# Shaping a minibinder against ribosomal RNA large subunit methyltransferase H

We start with a helical minibinder of 63 residues that lays its first two helices against the target, bacterial ribosomal RNA large subunit methyltransferase H. All structures and changes in binding here come from computation, not measurement.

Target sequence: MIKIICLGKIKEKYLVDLMDDYRKRISKYHKIEIIELKDEENLESEASNILKYIDLRDYVIACAIEGESLDSPSLAKRIDEIFIQSGTISFIIGSSQGLSQKIKTRANMLLSFSKLTMPHGLFRGVLLEQIYRSFKINNNENYHK

Starting binder: SLEASKQKFKEAIESFAEKLRELYKKGKMTASDKVAAESLARLLERHFGMPPEEFYEKFFPNQ

In silico complex, binder last:
């Protein structure tokens, strides 16, 4: 199972449709839930709310600029390795203020998609595309590049 | 509107691709930056019909 835990709700109509399209595409490989939480001024309150959706056995990947930089084959391999040990991966996307240290400490892995700051809506599109590509790679489906 | 929302998303993709192009010019793209660029190319292809060749020619010439 894949959980995508996001701070803030996407309201732009096109982005809502795009996220739903990726959710359907990824669902062919694993059950997926996208969980949009209310962002909080207090990072510790945000951390408490995030942790309610994370099971003790979940493998937690926190998206952070200081995280590992992986190319698509390496990310796909890492995801495949994680599923050998865990039934659930939880990806956590912070707000514009980032993530609390409590969440980073809970995380089994920190993942970076760029050192450059992305707009929140774009980041969700990029993350969902990368997850989808990882499953295409891991299921021996050809991606040309 | 839906069309305005779609156009704003395209502009966000292209704006970020330009930032990646600046890293590319300096030889400072990480593996994650290259993956981000590839994701942008696929988003533009799937949702805006831009051929990947056009994306790379526009933002990363002499690939």
């Amino acid at each position: 199972m894949i959980k995508i835990i996001c701070l803030g709700k996407i309201k732009e109509k096109y982005l809502v449709d795009l996220m739903d399209d990726y959710r359907k595409r990824i669902s062919k490989y694993h059950k997926i839930e996208i969980i949009e939480l209310k962002d909080e001024e207090n990072l510790e309150s945000e951390a408490s709310n995030i942790l309610k959706y994370i099971d003790l056995r979940d493998y937690v990947i926190a998206c952070a600029i200081e995280g590992e930089s992986l190319d698509s084959p390496s990310l796909a391999k890492r995801i495949d390795e994680i599923f050998i040990q865990s039934g659930t991966i939880s990806f956590i996307i912070g707000s514009s203020q980032g993530l609390s240290q409590k969440i980073k400490t809970r995380a089994n892995m920190l993942l970076s998609f760029s050192k450059l700051t992305m707009p929140h809506g774009l980041f969700r599109g990029v993350l969902l595309e990368q997850i989808y590509r990882s499953f295409k790679i891991n299921n021996n489906e050809n991606y040309h590049k | 509107s839906l069309e305005a929302s779609k156009q704003k998303f395209k502009e966000a993709i292209e704006s970020f691709a330009e930032k990646l192009r600046e890293l590319y010019k300096k030889g400072k793209m990480t593996a994650s930056d290259k993956v981000a660029a590839e994701s942008l190319a696929r988003l533009l292809e799937r949702h805006f019909g831009m051929p990947p060749e056009e994306f790379y020619e526009k933002f990363f010439p002499n690939q």

On binder helix 1, F9 sits among target Y14, L15, L18 and L122, and F16 rests on target L116, M118 and L122. Helix 2 makes more polar contacts: S32, D33, E38 and S39 hydrogen-bond to target S69, S114, S72 and Q130, respectively. Farther along, binder L43 lies against target Y22 and G125.

Each round mutates the incumbent, the best binder so far, and is compared with it. Residues belong to the binder unless marked as the target's.

## Round 1: Positions 20 and 48

The mutations are L to Y at position 20 and F to W at position 48. L20 rests on target L116, while F48 only grazes target Y14.

Predicted affinity falls, and the starting design stays. Y20 keeps its contact and adds a hydrogen bond to target S114, and W48 settles against target Y14. Elsewhere, R46 loses its salt bridge to target E129, which may offset these gains.

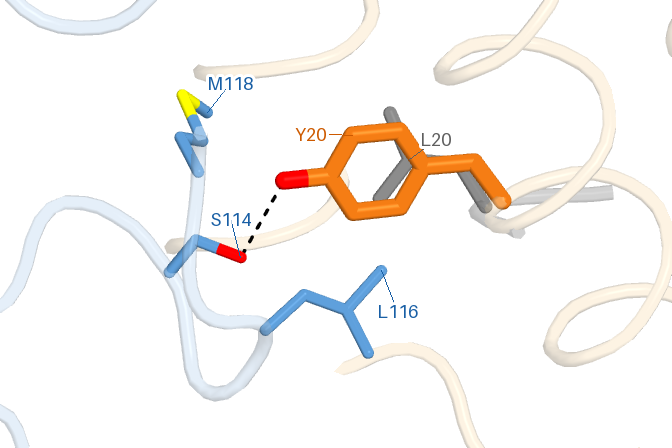
L to Y at position 20 near target S114, L116 and M118, with the old side chain gray, the new one orange and target residues blue. Dashes in these pictures mark polar contacts in a single prediction; a bond that most other predictions lack is treated as absent in the text.

## Round 2: Positions 20 and 36

Next come L to E at position 20, beside target L116, and A to V at position 36, where alanine scarcely reaches target F113 and M118.

Computed binding holds about level, so neither is kept. E20 hydrogen-bonds to target S114, and V36 meets target F113 and M118. The loss of E38's salt bridge to target R133 may cancel any benefit.

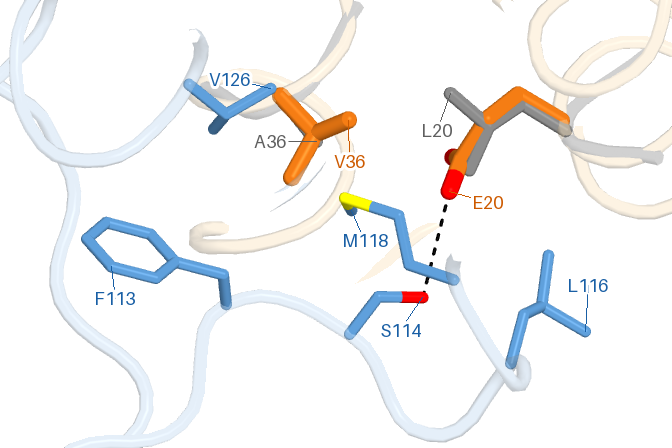
A to V at position 36 and L to E at position 20, with target F113, S114, L116 and M118.

## Round 3: Positions 5, 32 and 48

This round combines S to E at position 5, S to H at position 32 and F to V at position 48. S5 hydrogen-bonds to the backbone of target Y14, a residue F48 brushes. S32 bonds to target S69 and touches target F113.

The predicted effect is strongly negative, and the set is dropped. E5 bonds to the backbone of target K13 and Y14, H32 lies against target S69, S112 and F113, and V48 makes no lasting contact. R46 loses its salt bridge and H47 its bond to target Y14. Histidine may be too bulky here, though its effect is not isolated.

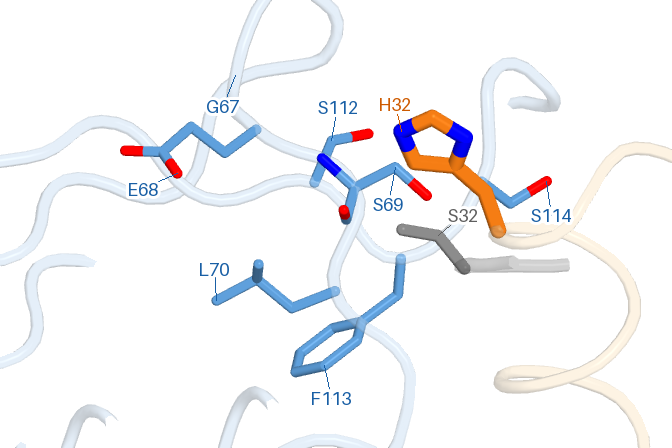
S to H at position 32, with target S69, S112 and F113.

## Round 4: Positions 16 and 40

Consider F to W at position 16 and L to W at position 40. F16 covers target L116, M118 and L122, and L40 also touches the last of these.

Predicted affinity falls sharply, leaving the incumbent in place. Yet W16 extends to target T117 and P119, and W40 to target M118 and V126. The contacts do not explain the drop; perhaps two tryptophans crowd the same patch.

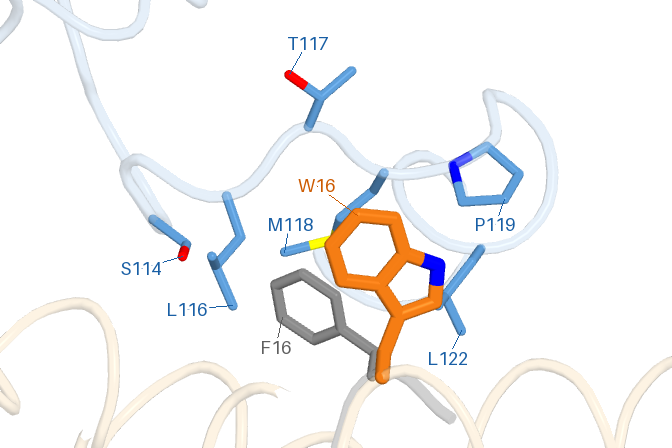
F to W at position 16, with target L116, M118, P119 and L122.

## Round 5: Positions 5 and 31

Here S to E at position 5 accompanies A to K at position 31. S5 bonds to the backbone of target Y14, and A31 skims target S69, L70 and D71.

The pair comes out ahead in the prediction and becomes the incumbent. E5 touches target E12 and bonds to the backbone of target K13 and Y14, while K31 leans on target S69. A carboxylate suits the exposed backbone NH groups at the start of a target helix, a plausible source of the gain. E5 also appears in round 3, so it does not guarantee improvement.

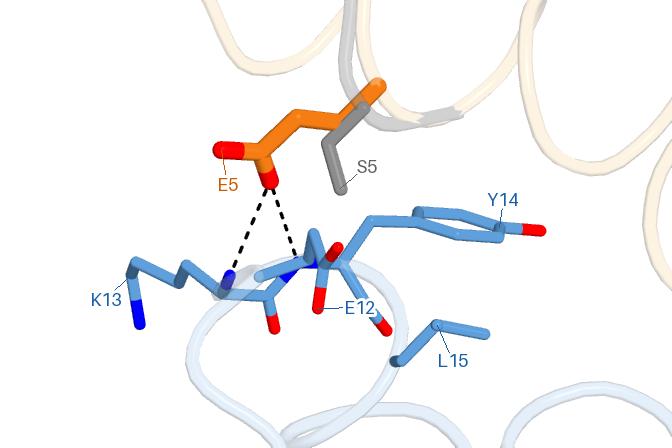
S to E at position 5, with target E12, K13 and Y14.

## Round 6: Positions 16 and 20

The mutations are F to Y at position 16 and L to T at position 20. Both old residues contact target L116, and F16 also meets target M118 and L122.

Computed binding goes down, and both are discarded. Y16 keeps those neighbors and bonds to target S114, but T20 hardly reaches target L116, and S32 loses hydrogen bonds to target S69 and S114. The added hydroxyl may unsettle this polar network.

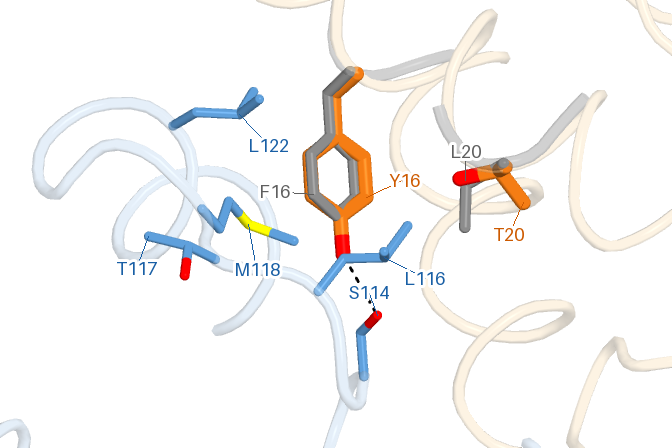
F to Y at position 16 and L to T at position 20, with target S114, L116, M118 and L122.

## Round 7: Positions 35 and 42

Now take V to A at position 35 and R to G at position 42. V35 contacts target D71, F113 and Q130. R42 touches target E129 and Y143, bonds to the backbone of target H144, and lies near target R133.

Predicted affinity rises, and both are carried forward. A35 retains the contact with target D71 and the backbone bond to target Q130, whereas G42 makes little contact. Removing repulsion between the two arginines may help, or smaller side chains may let helix 2 seat more comfortably.

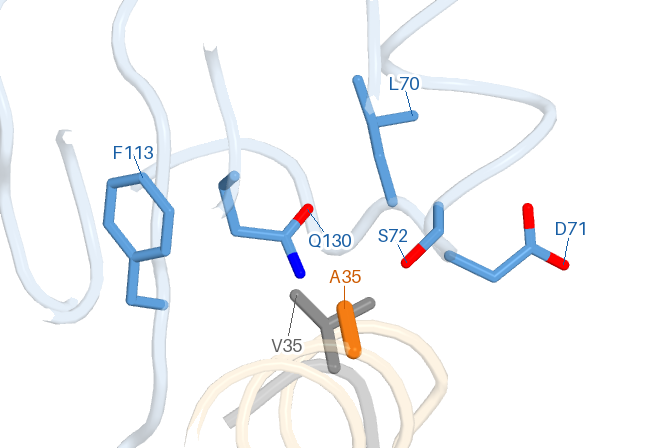
V to A at position 35, with target D71, F113 and Q130.

## Round 8: Positions 43 and 46

This round pairs L to Q at position 43 with R to W at position 46. L43 nestles among target L18, Y22, G125, V126 and E129. R46 lies against target Y22 and the like-charged R25, and bonds to the backbone of target Y143.

The pair is expected to hurt and is set aside. Q43 loses target L18 and V126, and W46 keeps only target R25. Lost hydrophobic packing probably outweighs any relief from charge repulsion.

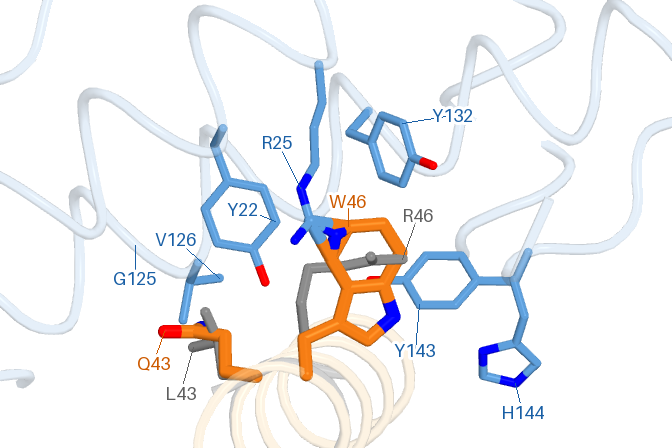
L to Q at position 43 and R to W at position 46, with target Y22, R25, G125 and V126.

## Round 9: Positions 20 and 23

Two leucines touching target L116 change: L to Q at position 20 and L to F at position 23.

The predicted effect is roughly neutral, and the incumbent stands. Both replacements still touch target L116, as K19 now does. This edge of the interface seems to tolerate some variety.

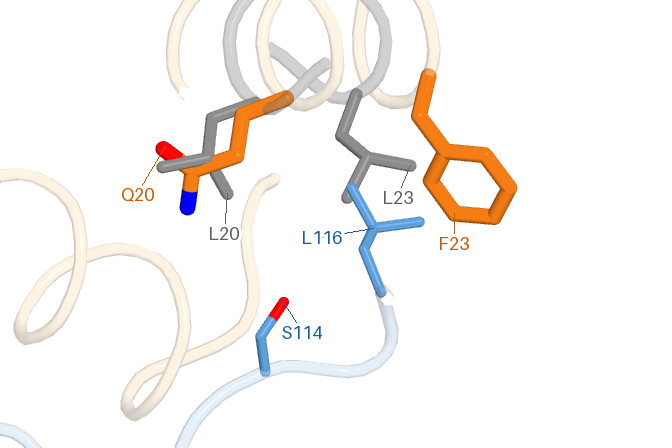
L to Q at position 20 and L to F at position 23, with target S114 and L116.

## Round 10: Positions 9 and 31

Next are F to Y at position 9 and K to E at position 31. F9 sits among target Y14, L15, L18 and L122, and K31 lies along target L70 and D71.

Predicted affinity is essentially unchanged, so neither is adopted. Y9 preserves the ring's contacts and bonds to the backbone of target G121. E31 keeps its contacts but puts negative charge near target D71. A gain and a penalty may cancel, or both may be negligible.

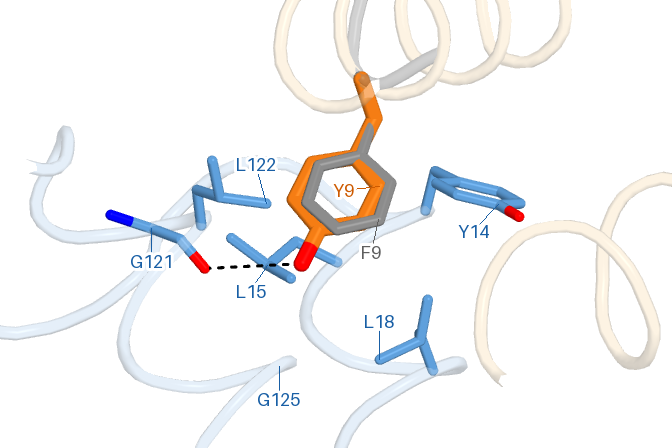
F to Y at position 9, with target Y14, L15, L18, G121 and L122.

## Round 11: Positions 2 and 12

Helix 1 receives L to F at position 2 and A to Q at position 12. L2 rests on target K13 and Y14, and A12 just brushes target L122.

The prediction is about a tie, and the incumbent remains. F2 has the same partners as leucine, and Q12 reaches target P119. Extra bulk at these sites apparently adds little.

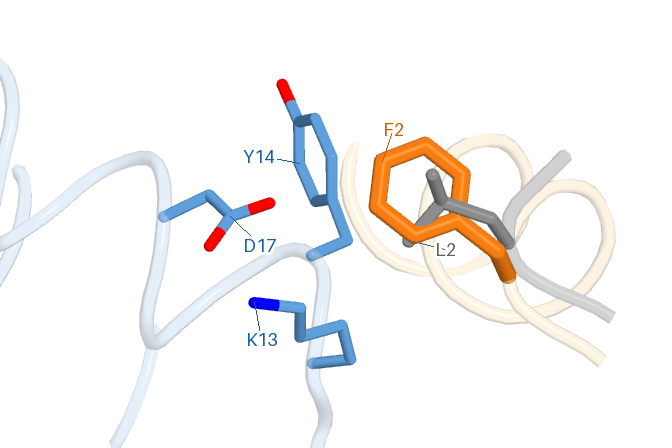
L to F at position 2, with target K13, Y14 and D17.

## Round 12: Positions 5, 39 and 43

The mutations are E to S at position 5, S to L at position 39 and L to M at position 43. E5 bonds to the backbone of target K13 and Y14, S39 bonds to target E129 and Q130, and L43 occupies its site by target L18 and Y22.

This variant comes out behind in the prediction and is dropped. S5 keeps the backbone bonds but loses touch with target E12. L39 meets target Q130 and R133 without hydrogen bonding, and M43 loses target L18 and Y22. Any of these losses could contribute.

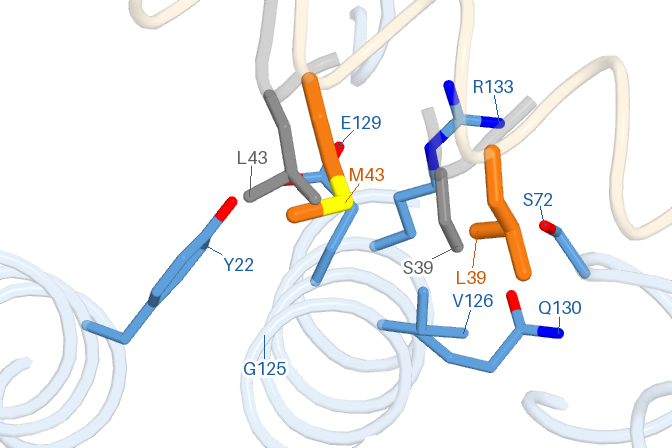
L to M at position 43 and S to L at position 39, with target Y22, V126, E129, Q130 and R133.

## Round 13: Positions 32, 33 and 38

Helix 2 takes S to G at position 32, D to E at position 33 and E to D at position 38. The old side chains hydrogen-bond to target S69, S114 and S72, respectively.

Computed binding goes up, giving a new incumbent. G32 keeps a backbone bond to target S69, which T30 now bonds to as well. E33 retains target S114 and adds a backbone-to-backbone bond with target F113. D38 retains target S72 and lies against target R133. The adjusted lengths seem to fit this polar surface better, though no single mutation can take the credit.

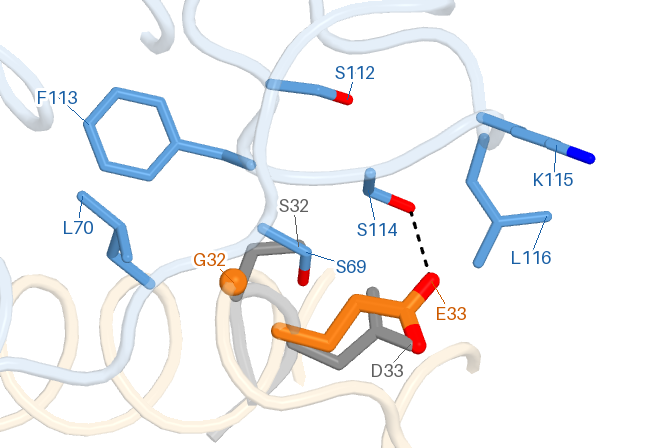
S to G at position 32 and D to E at position 33, with target S69, F113 and S114.

## Round 14: Positions 32, 36 and 43

Now come G to M at position 32, A to W at position 36 and L to Y at position 43. G32 bonds to target S69, A36 lightly touches target F113 and V126, and L43's neighbors include target L18, Y22 and V126.

The set is expected to hurt badly and is not kept. M32 rests on target S69, and W36 spreads over target F113, S114, M118, F123 and V126. Y43 bonds to the backbone of target G125 but loses target V126. The bonds just gained by T30 and E33 disappear, suggesting that the added bulk displaces helix 2.

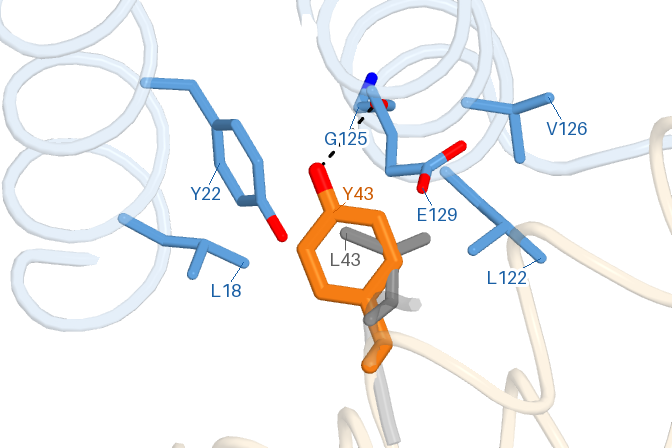
L to Y at position 43, with target L18, Y22, G125 and V126.

## Round 15: Positions 16 and 35

Here F to I at position 16 joins A to E at position 35. F16 covers target L116, M118 and L122, while A35 touches target D71 and F113.

Computed binding goes down steeply, and the incumbent holds. I16 loses target L116. E35 bonds to target S72, while D38 loses its own bond to that serine. Likely costs include the missing ring, competition for the serine and added negative charge beside target D71.

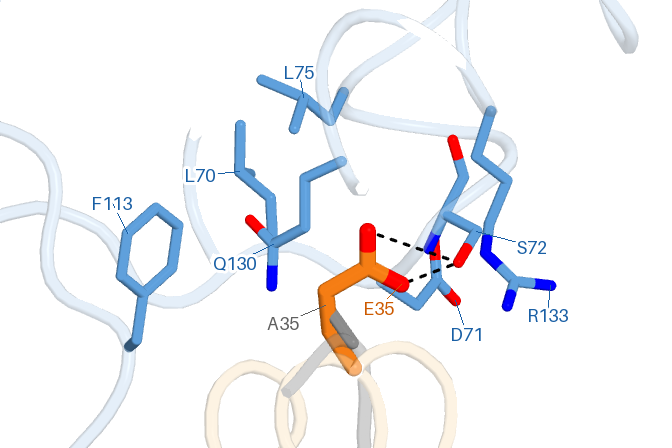
A to E at position 35, with target D71, S72, F113 and Q130.

## Round 16: Positions 19, 45 and 53

The mutations are K to L at position 19, E to D at position 45 and E to I at position 53. K19 grazes target L116 and T117, E45 hydrogen-bonds to target H144, and E53 has no persistent target contact.

Predicted affinity hardly moves, and none is retained. L19 only skims target L116, I53 stays clear of the target, and D45 loses the hydrogen bond. That bond probably contributes little.

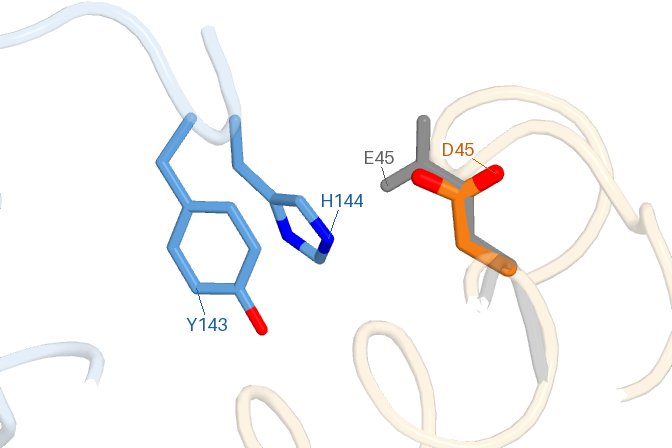
E to D at position 45, with target Y143 and H144.

## What this target wants

The best design is the incumbent from round 13, which comes out far ahead of the start in the prediction and has a confidently modelled interface. It carries E5 and K31 from round 5, A35 and G42 from round 7, and G32, E33 and D38 from round 13.

Final binder: SLEAEKQKFKEAIESFAEKLRELYKKGKMTKGEKAAADSLAGLLERHFGMPPEEFYEKFFPNQ

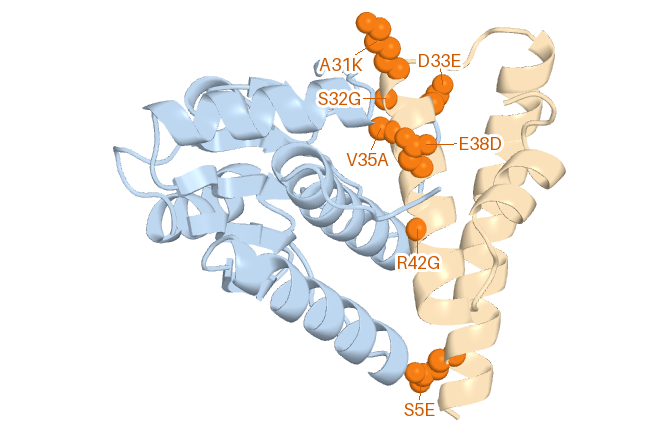
The final complex, with the target pale blue, the binder pale orange and side chains that differ from the start as orange spheres.

Because mutations come in groups, lessons about single positions are inferences. The predictions favor hydrophobic anchors: an aromatic ring at position 9 among target Y14, L15, L18 and L122, phenylalanine at 16 over target L116 and M118, and leucine at 43 against target L18, Y22 and V126.

Around these, they favor hydrogen-bonding side chains of suitable length: glutamate at 5 for the backbone of target K13 and Y14, glutamate at 33 for target S114, aspartate at 38 for target S72, and serine at 39 for target E129 and Q130. Small residues suit positions 32, 35, 36 and 42, while 2, 12, 19, 23, 45 and 53 appear more forgiving.

The predictions argue against crowding helix 2 with large side chains, replacing F16 or L43, and placing an acid at position 35. Extra contacts alone do not raise predicted affinity here; the favored designs keep their hydrophobic anchors and leave helix 2 room to make its hydrogen bonds.